# Side-chain substitutions in a minibinder against a glyoxalase-family protein

The target is a bacterial protein of the glyoxalase/bleomycin resistance protein/dioxygenase superfamily.

Target sequence: MQAHLRIARPVSDLSRVESMYCAALSLIVLAKFQDHQGFDGLMLGRSGMDYHFEFTQCREHPVAPTPTREDLLVFYAPDRVEWQSTCDRLAESGFVCVASLNPYWDVSGKTFEDHDGYRIVLQNSAWPS

Starting binder sequence: RDEIEAVVARDPRVRLVEMRPKTSPLPADAPGGVYYEVRVEYRGKDGKKALLIVPGPYLEIFLRDMLRYADQ

Structure prediction before any mutation:
Amino acid sequence: MQAHLRIARPVSDLSRVESMYCAALSLIVLAKFQDHQGFDGLMLGRSGMDYHFEFTQCREHPVAPTPTREDLLVFYAPDRVEWQSTCDRLAESGFVCVASLNPYWDVSGKTFEDHDGYRIVLQNSAWPS
Amino acid sequence: RDEIEAVVARDPRVRLVEMRPKTSPLPADAPGGVYYEVRVEYRGKDGKKALLIVPGPYLEIFLRDMLRYADQ
Repeated sequence: MQAHLRIARPVSDLSRVESMYCAALSLIVLAKFQDHQGFDGLMLGRSGMDYHFEFTQCREHPVAPTPTREDLLVFYAPDRVEWQSTCDRLAESGFVCVASLNPYWDVSGKTFEDHDGYRIVLQNSAWPS
Repeated sequence: RDEIEAVVARDPRVRLVEMRPKTSPLPADAPGGVYYEVRVEYRGKDGKKALLIVPGPYLEIFLRDMLRYADQ
């Protein structure tokens, strides 16, 4: 299957995830919506990518983010300079660098956690390697 | 821009509220780093209004998506 991936996540602070994810992953705002059947939303991505994020808040029935430490988005960045630059932006934008629960992810990469507990792993390797 | 107004005019449930020029690092399809931020209101079958805020080049794509969902 060739498909575009939408990563949909409830969040506690839409403006905070906008600034953090745009700065860290070099994304732009693709759309914002307000009160679409009770949801506010934010879509982040970039032209030509096979994925984008959709972050939401339900106005009347807020959904608390409850990711486990094993709920990961893994990005493979084989270029060392780009990998390091992206790690720096993740930290500078407000992600916290943490030890991964599965130490496999620490061998060639770093794990970053946002304020809602969502985790990004940035691997300094190609896939397939 | 005329393309934005044409997209909005296709569906009577949609109303153009505002177009604001913006400057920032943008996708390559924004000449000189300038684009319109477009604000449209739209109604679902329940008559409730919602707001979509989108760069002009993405208006048709996301408006179609939102209207398809609103019809449910």

The structures and binding effects described here are computed, so they are plausible estimates and not measurements.

## 1. Ala70 to Ser

Changing the binder's Ala70 to Ser leaves predicted affinity about the same. Either residue, in helix 2, only grazes the target's His36 and Gln37, so the added hydroxyl seems to find no useful partner. The starting design remains the incumbent, the best so far and the parent of the next mutant.

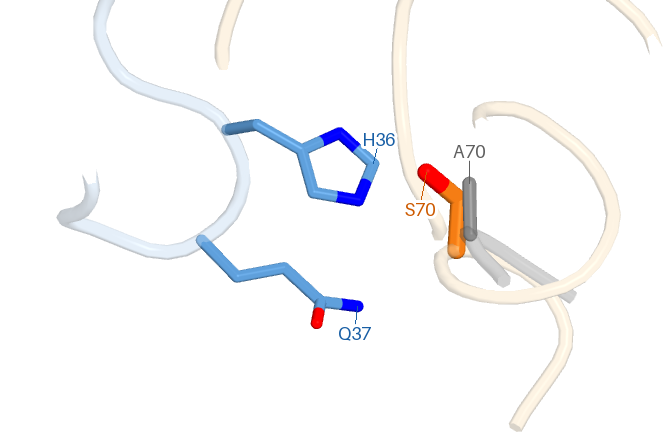
Binder Ala70 to Ser, with the old side chain gray, the new one orange and target His36 and Gln37 blue. Only one of the repeated predictions is pictured each time, with dashes for its possible hydrogen bonds; the text follows the consensus of the predictions, so the two can differ.

## 2. Gly44 to Leu

Gly44 to Leu is expected to enhance affinity. The glycine, in strand 2 of the binder, has no lasting contact with the target, whereas leucine rests against target His36 and Gln37. The gain probably comes from covering surface that a residue without a side chain cannot reach. This mutant becomes the incumbent.

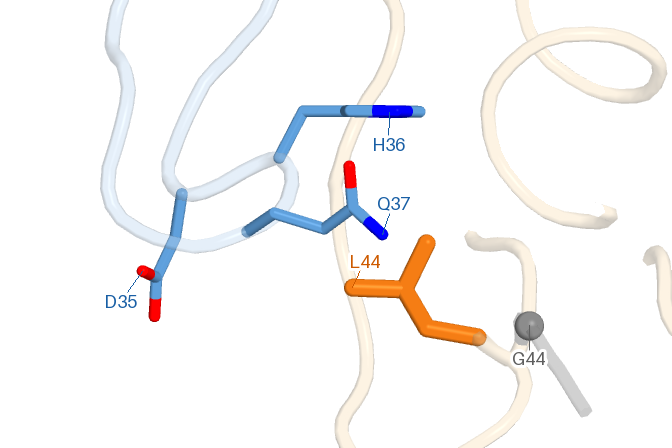
Binder Gly44 to Leu beside target Asp35, His36 and Gln37.

## 3. Leu44 to Tyr

With Leu44 changed to Tyr, the design ranks lower. Tyrosine still lies against target Gln37 and forms hydrogen bonds to its backbone and to His36. Elsewhere, however, binder Ala50 loses its contact with target His36, and binder Asp65 its salt bridge to target Arg6. Accommodating the larger ring may cost more than the new bonds repay. Leu44 stays.

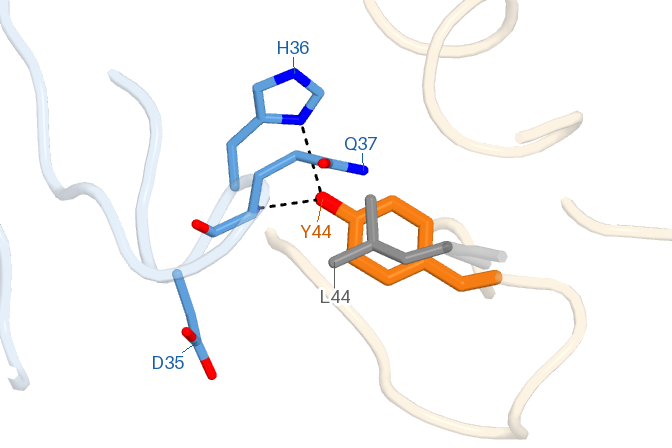
Binder Leu44 to Tyr with target Asp35, His36 and Gln37.

## 4. Leu52 to Asp

Predicted affinity falls sharply when Leu52 becomes Asp. The leucine, in strand 3, only brushes target Ala31, Lys32 and Phe33, but its binder neighbors Leu51 and Ile53 form backbone hydrogen bonds with target Gln34 and Lys32. The mutant cannot be placed reliably, so its contacts are unknown. A charge here may disturb the strand pairing or the binder's own fold.

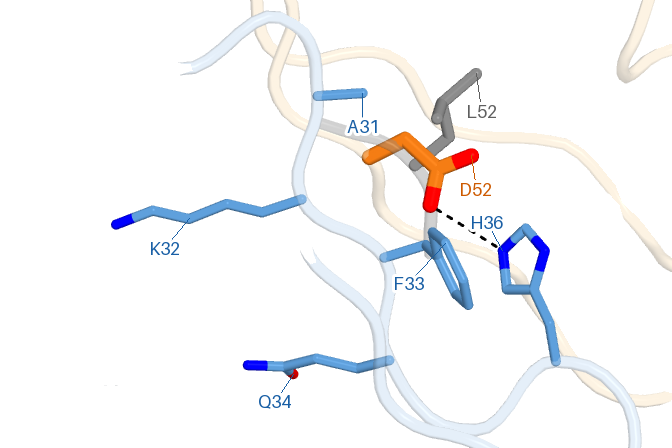
Binder Leu52 to Asp with target Ala31, Lys32, Phe33, Gln34 and His36.

## 5. Leu26 to Phe and Lys49 to His

Together, Leu26 to Phe and Lys49 to His rank level with the incumbent. In a binder loop, Leu26 touches target Ile28, and phenylalanine extends that contact to target Ser26 and Arg46. Binder Asp29 also gains contacts, including a salt bridge to Arg46. Position 49, in strand 3, hardly reaches target Asp35 with either residue. The added contacts bring no evident benefit, and neither substitution is kept.

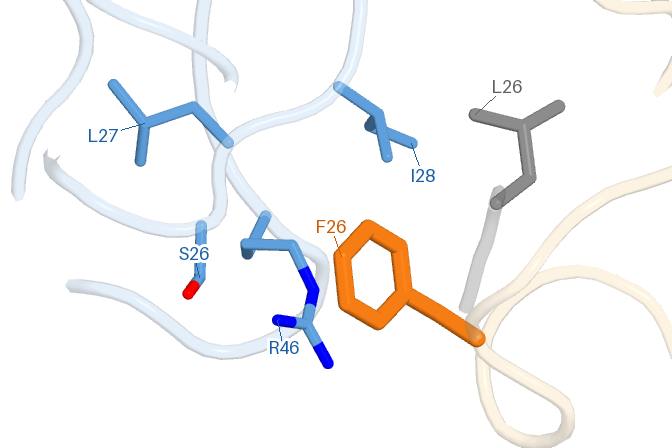
Binder Leu26 to Phe near target Ser26, Ile28 and Arg46, with the old binder overlaid on the new pose.

## 6. Pro27 to Gln and Leu51 to His

Pro27 to Gln with Leu51 to His makes little difference to the prediction. Glutamine loosens the loop's contact with target Ile28. Histidine gives up leucine's packing against target Gln34 but keeps the backbone hydrogen bond, which needs no particular side chain. Binder Arg39 and Ile53 pick up contacts with Gln34, perhaps compensating. The incumbent stands.

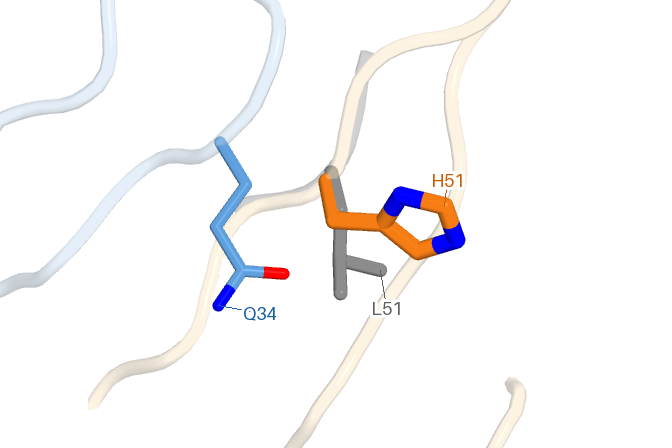
Binder Leu51 to His next to target Gln34.

## 7. Ala70 to Met and Gln72 to Arg

The calculation neither favors nor disfavors Ala70 to Met combined with Gln72 to Arg. The original residues, near the binder's C terminus, skim target His36 and Gln37 respectively, and neither replacement holds a contact. This end of the chain appears to contribute little, and both substitutions are set aside.

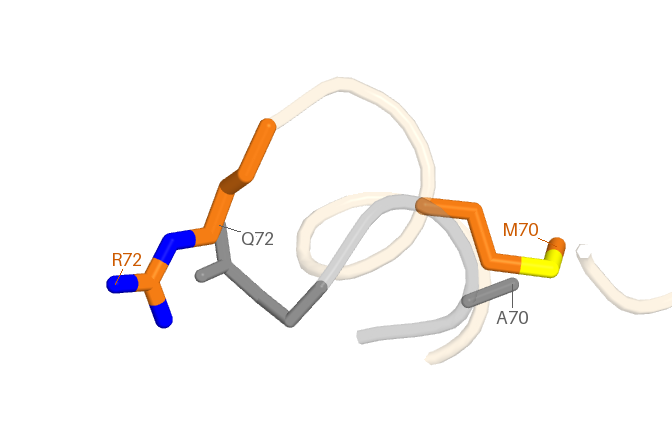
Binder Ala70 to Met and Gln72 to Arg, with the old binder overlaid on the new pose and no target residue near enough to draw.

## 8. Ala50 to Asn

Ala50 to Asn comes out far behind in the prediction. The alanine's methyl group, on strand 3, sits against target His36. With asparagine there is no trustworthy bound arrangement to inspect, but a larger, polar group plausibly fits poorly so close to the paired strands. Ala50 is retained.

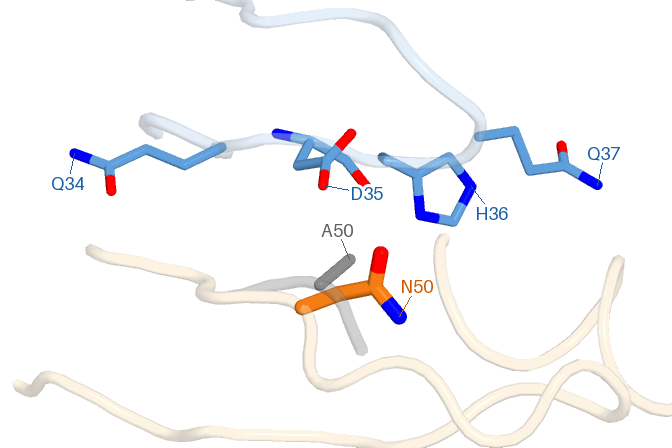
Binder Ala50 to Asn with target Gln34, Asp35, His36 and Gln37.

## 9. Tyr69 to Phe

Predicted affinity holds steady on changing Tyr69 to Phe. The tyrosine, in helix 2, makes only glancing contact with target His36 and Gln37, while phenylalanine settles against His36. Neither the hydroxyl nor the closer packing seems to count for much, and the incumbent is unchanged.

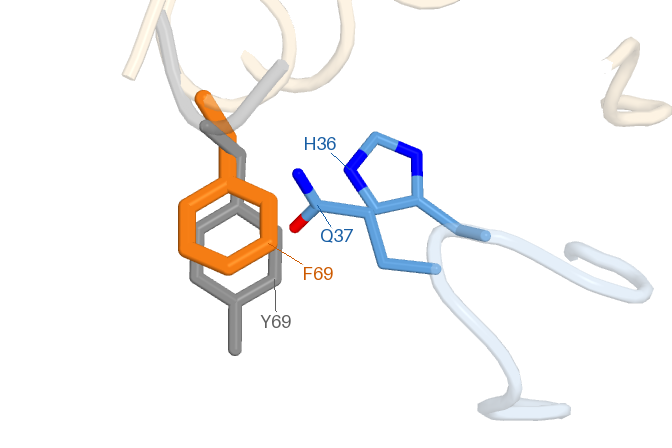
Binder Tyr69 to Phe beside target His36 and Gln37.

## 10. Leu51 to Pro and Asp65 to Asn

The mutant carrying Leu51 to Pro and Asp65 to Asn is strongly disfavored by the calculation and is dropped. It yields no dependable model of the complex. Proline lacks the amide hydrogen used in strand pairing and could break the backbone link to target Gln34. Asparagine removes the helix 2 charge that pairs with target Arg6. Either or both could be responsible.

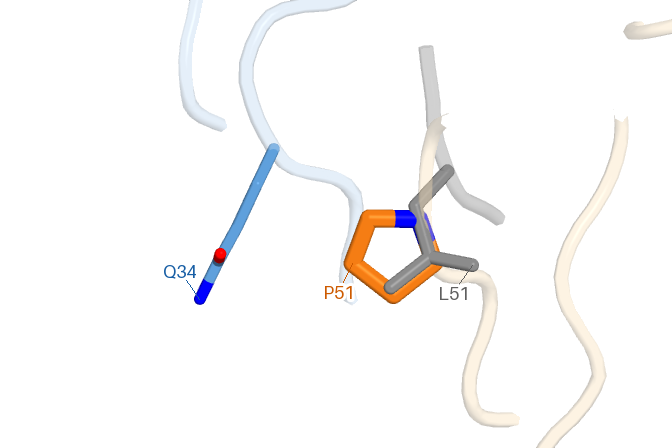
Binder Leu51 to Pro with target Gln34.

## 11. Met66 to Gln

Met66 to Gln ranks about even with the incumbent. Methionine, in helix 2, lies against target Phe33 and His36. Glutamine, of similar length, keeps the Phe33 contact and hydrogen-bonds to His36, while binder Asp29 gains contact with target Ile28. The exchange looks roughly balanced, and Met66 stays.

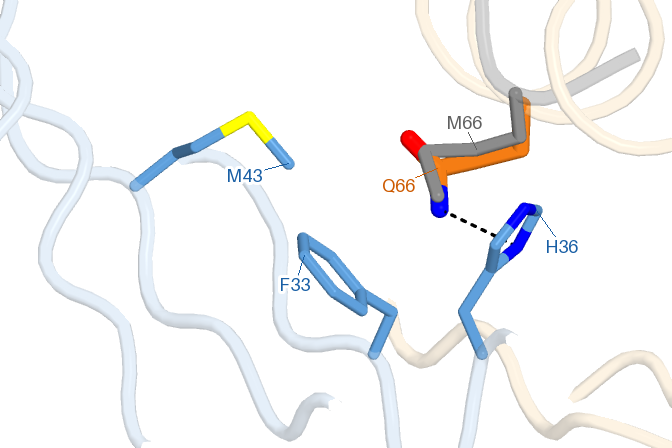
Binder Met66 to Gln among target Phe33, His36 and Met43.

## 12. Met66 to Val

Shortening Met66 to Val is expected to leave affinity much as it is. Valine no longer reaches target Phe33 and scarcely meets His36. The contacts do not explain why this loss costs so little, but the position is evidently tolerant in the model. The incumbent keeps methionine.

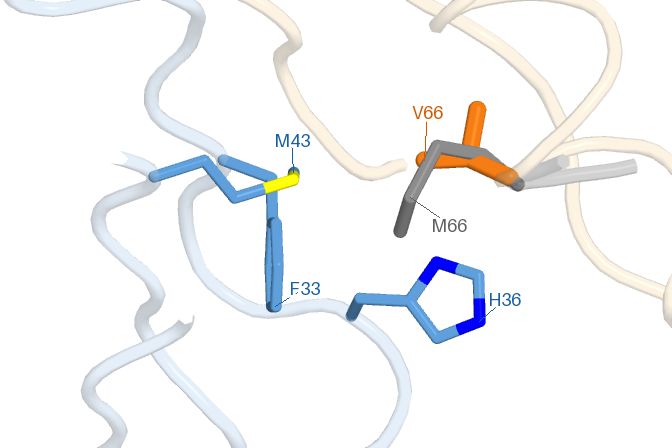
Binder Met66 to Val with target Phe33, His36 and Met43.

## 13. Tyr69 to Arg

Predicted affinity rises greatly with Tyr69 to Arg. Where tyrosine only skirts the target, arginine lies along target His36 and forms a salt bridge with target Glu54. Since phenylalanine also contacts His36 without benefit, the charge pair is the likely source of the gain. It apparently outweighs the like charges now close together: binder Arg69 near target Arg6, and binder Asp65 near target Glu54. This mutant is the new incumbent.

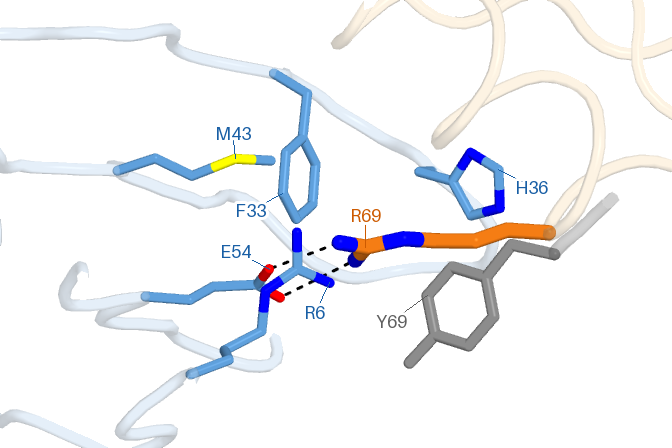
Binder Tyr69 to Arg with target Arg6, Phe33, His36, Met43 and Glu54.

## 14. Asp65 to Glu

Asp65 to Glu produces no clear shift in rank. Both acids form a salt bridge with target Arg6 and lie near the negative charge of target Glu54. An extra methylene seems to leave attraction and repulsion in the same balance, so Asp65 remains.

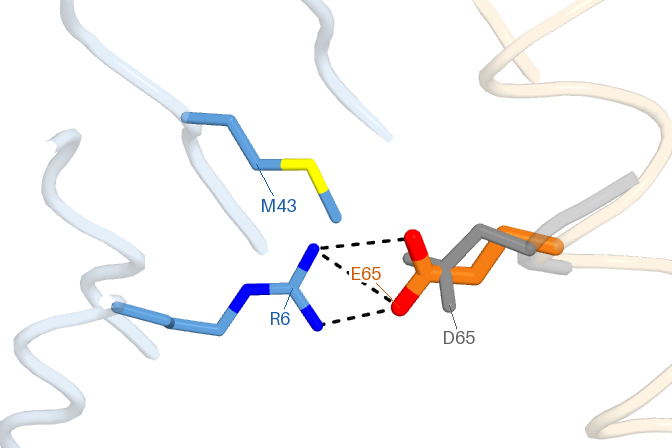
Binder Asp65 to Glu near target Arg6 and Met43.

## 15. Ala50 to Gly

Ala50 to Gly is expected to reduce affinity. Without the methyl group, the packing against target His36 disappears, leaving only faint contact with Gln34 and Asp35. Glycine also makes a strand more flexible, which may add to the cost. Alanine, now preferred over both a smaller residue and a larger polar one, stays.

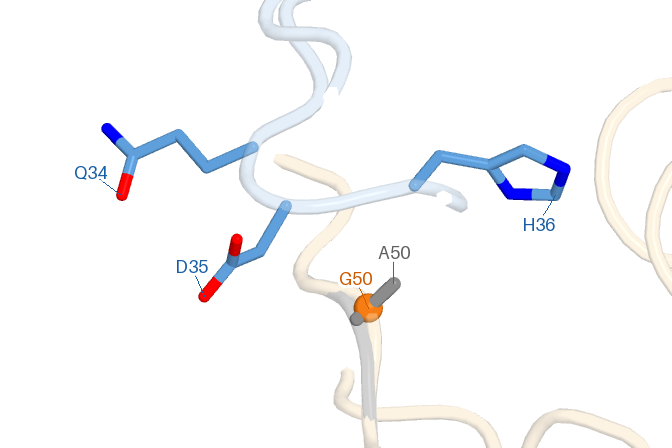
Binder Ala50 to Gly beside target Gln34, Asp35 and His36.

## 16. Pro12 to Ala and Asp29 to Glu

Pro12 to Ala plus Asp29 to Glu roughly ties with the incumbent. Both are loop positions, and position 12 has no stable target contact either way. Glu29 still touches target Ile28 but lacks the aspartate's hydrogen bond to the backbone of target Ser47, suggesting that this bond is dispensable. Neither substitution is carried forward.

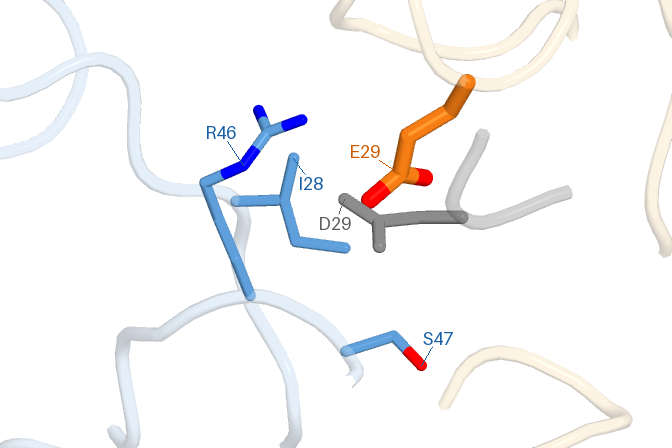
Binder Asp29 to Glu near target Ile28, Arg46 and Ser47, with the old binder overlaid on the new pose.

## 17. Ala50 to Leu and Ile53 to Asp

Combining Ala50 to Leu with Ile53 to Asp gives a mutant that ranks much lower. On strand 3, Leu50 contacts target Asp35 and His36, and Asp53 keeps the backbone bond to target Lys32. Binder Leu44, however, loses target His36 and Gln37, and binder Leu26 loses target Ile28, although Pro55 and Tyr58 of the binder gain contacts. Crowding at 50 or aspartate's poor suitability for a strand could shift the binder, but the effects cannot be separated. The incumbent holds.

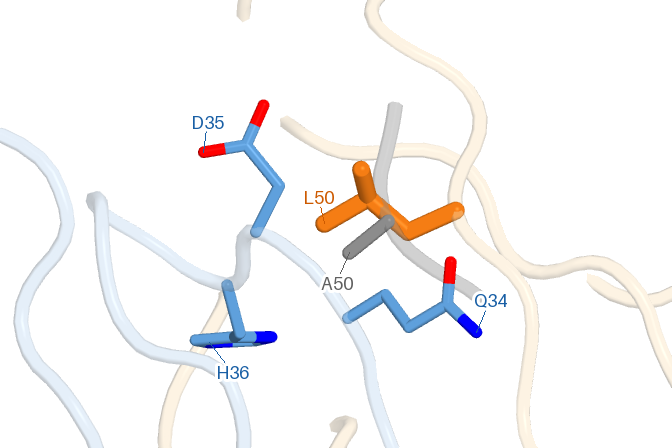
Binder Ala50 to Leu with target Gln34, Asp35 and His36.

## 18. Leu26 to Ala

Trimming Leu26 to Ala has no appreciable effect on predicted affinity. The contact with target Ile28 vanishes, as does the packing of binder Arg69 against target His36. Neither seems essential, which fits the idea that Arg69 acts mainly through its charge. Leu26 is kept.

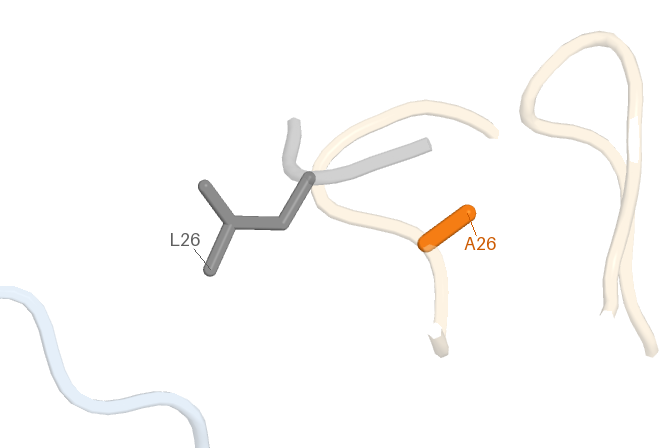
Binder Leu26 to Ala, with the old binder overlaid on the new pose and no target residue within drawing range.

## 19. Pro27 to Met and Val54 to Ala

Pro27 to Met with Val54 to Ala comes out ahead in the prediction. The incumbent's proline has no persistent target contact, whereas methionine reaches target Ile28. On strand 3, alanine preserves valine's contact with target Ala31. Binder Pro55 now meets target Leu30, and binder Asp29 hydrogen-bonds to target Ser47. Added nonpolar contact or a closer-seated strand might explain the gain, but neither substitution is tested alone. Both are kept.

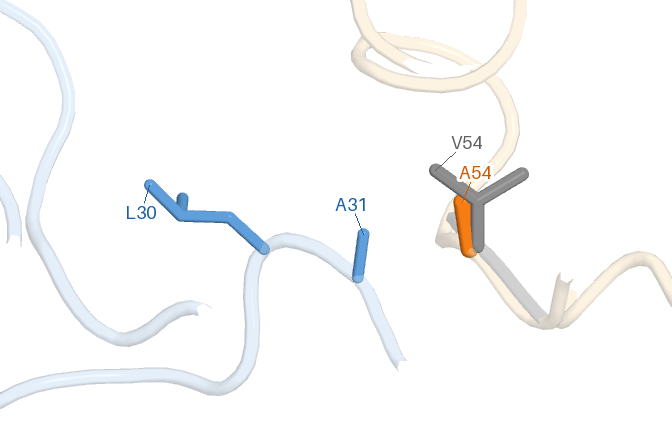
Binder Val54 to Ala beside target Leu30 and Ala31.

## The final design and what the target wants

Mutant 19 is the best overall and ranks far above the start. It carries Pro27 to Met, Gly44 to Leu, Val54 to Ala and Tyr69 to Arg, and its interface is predicted with confidence.

Final binder sequence: RDEIEAVVARDPRVRLVEMRPKTSPLMADAPGGVYYEVRVEYRLKDGKKALLIAPGPYLEIFLRDMLRRADQ

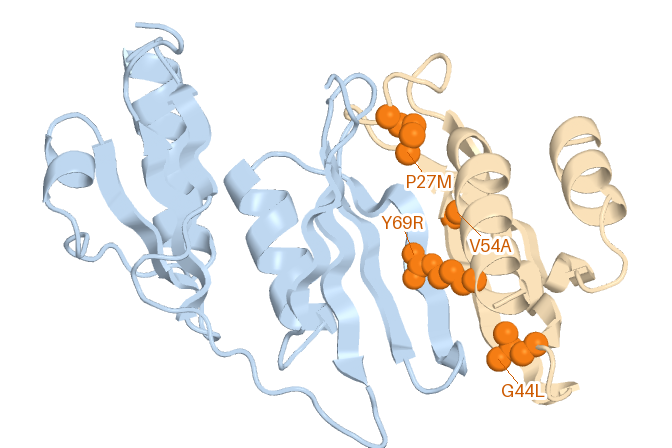
The whole final complex, with the target pale blue, the binder pale orange and side chains that differ from the start as orange spheres.

The predictions favor a binder strand that pairs with the target's backbone, joining binder positions 51 and 53 to target Gln34 and Lys32. Around target His36, they prefer alanine at binder position 50 and leucine at 44. The largest predicted gain comes from arginine at 69, facing target Glu54, alongside either acid at 65, facing target Arg6. Binder Met27 and Ala54 are favored as a pair.

In the modelled complex, binder Tyr42 also engages target His36, while binder Tyr58 and Phe62 together cover the nonpolar patch of target Leu30, Ala31 and Met43, though no mutant tests these aromatics. Binder positions 26, 66 and 70 tolerate the alternatives tried.

The calculation argues against aspartate at binder position 52, asparagine or glycine at 50, and tyrosine in place of Leu44. It also disfavors Pro51 with Asn65, and Leu50 with Asp53. Every large predicted loss involves a substitution in binder positions 50 to 53, so the predictions favor keeping that stretch nonpolar and suited to a strand while adding contacts around it.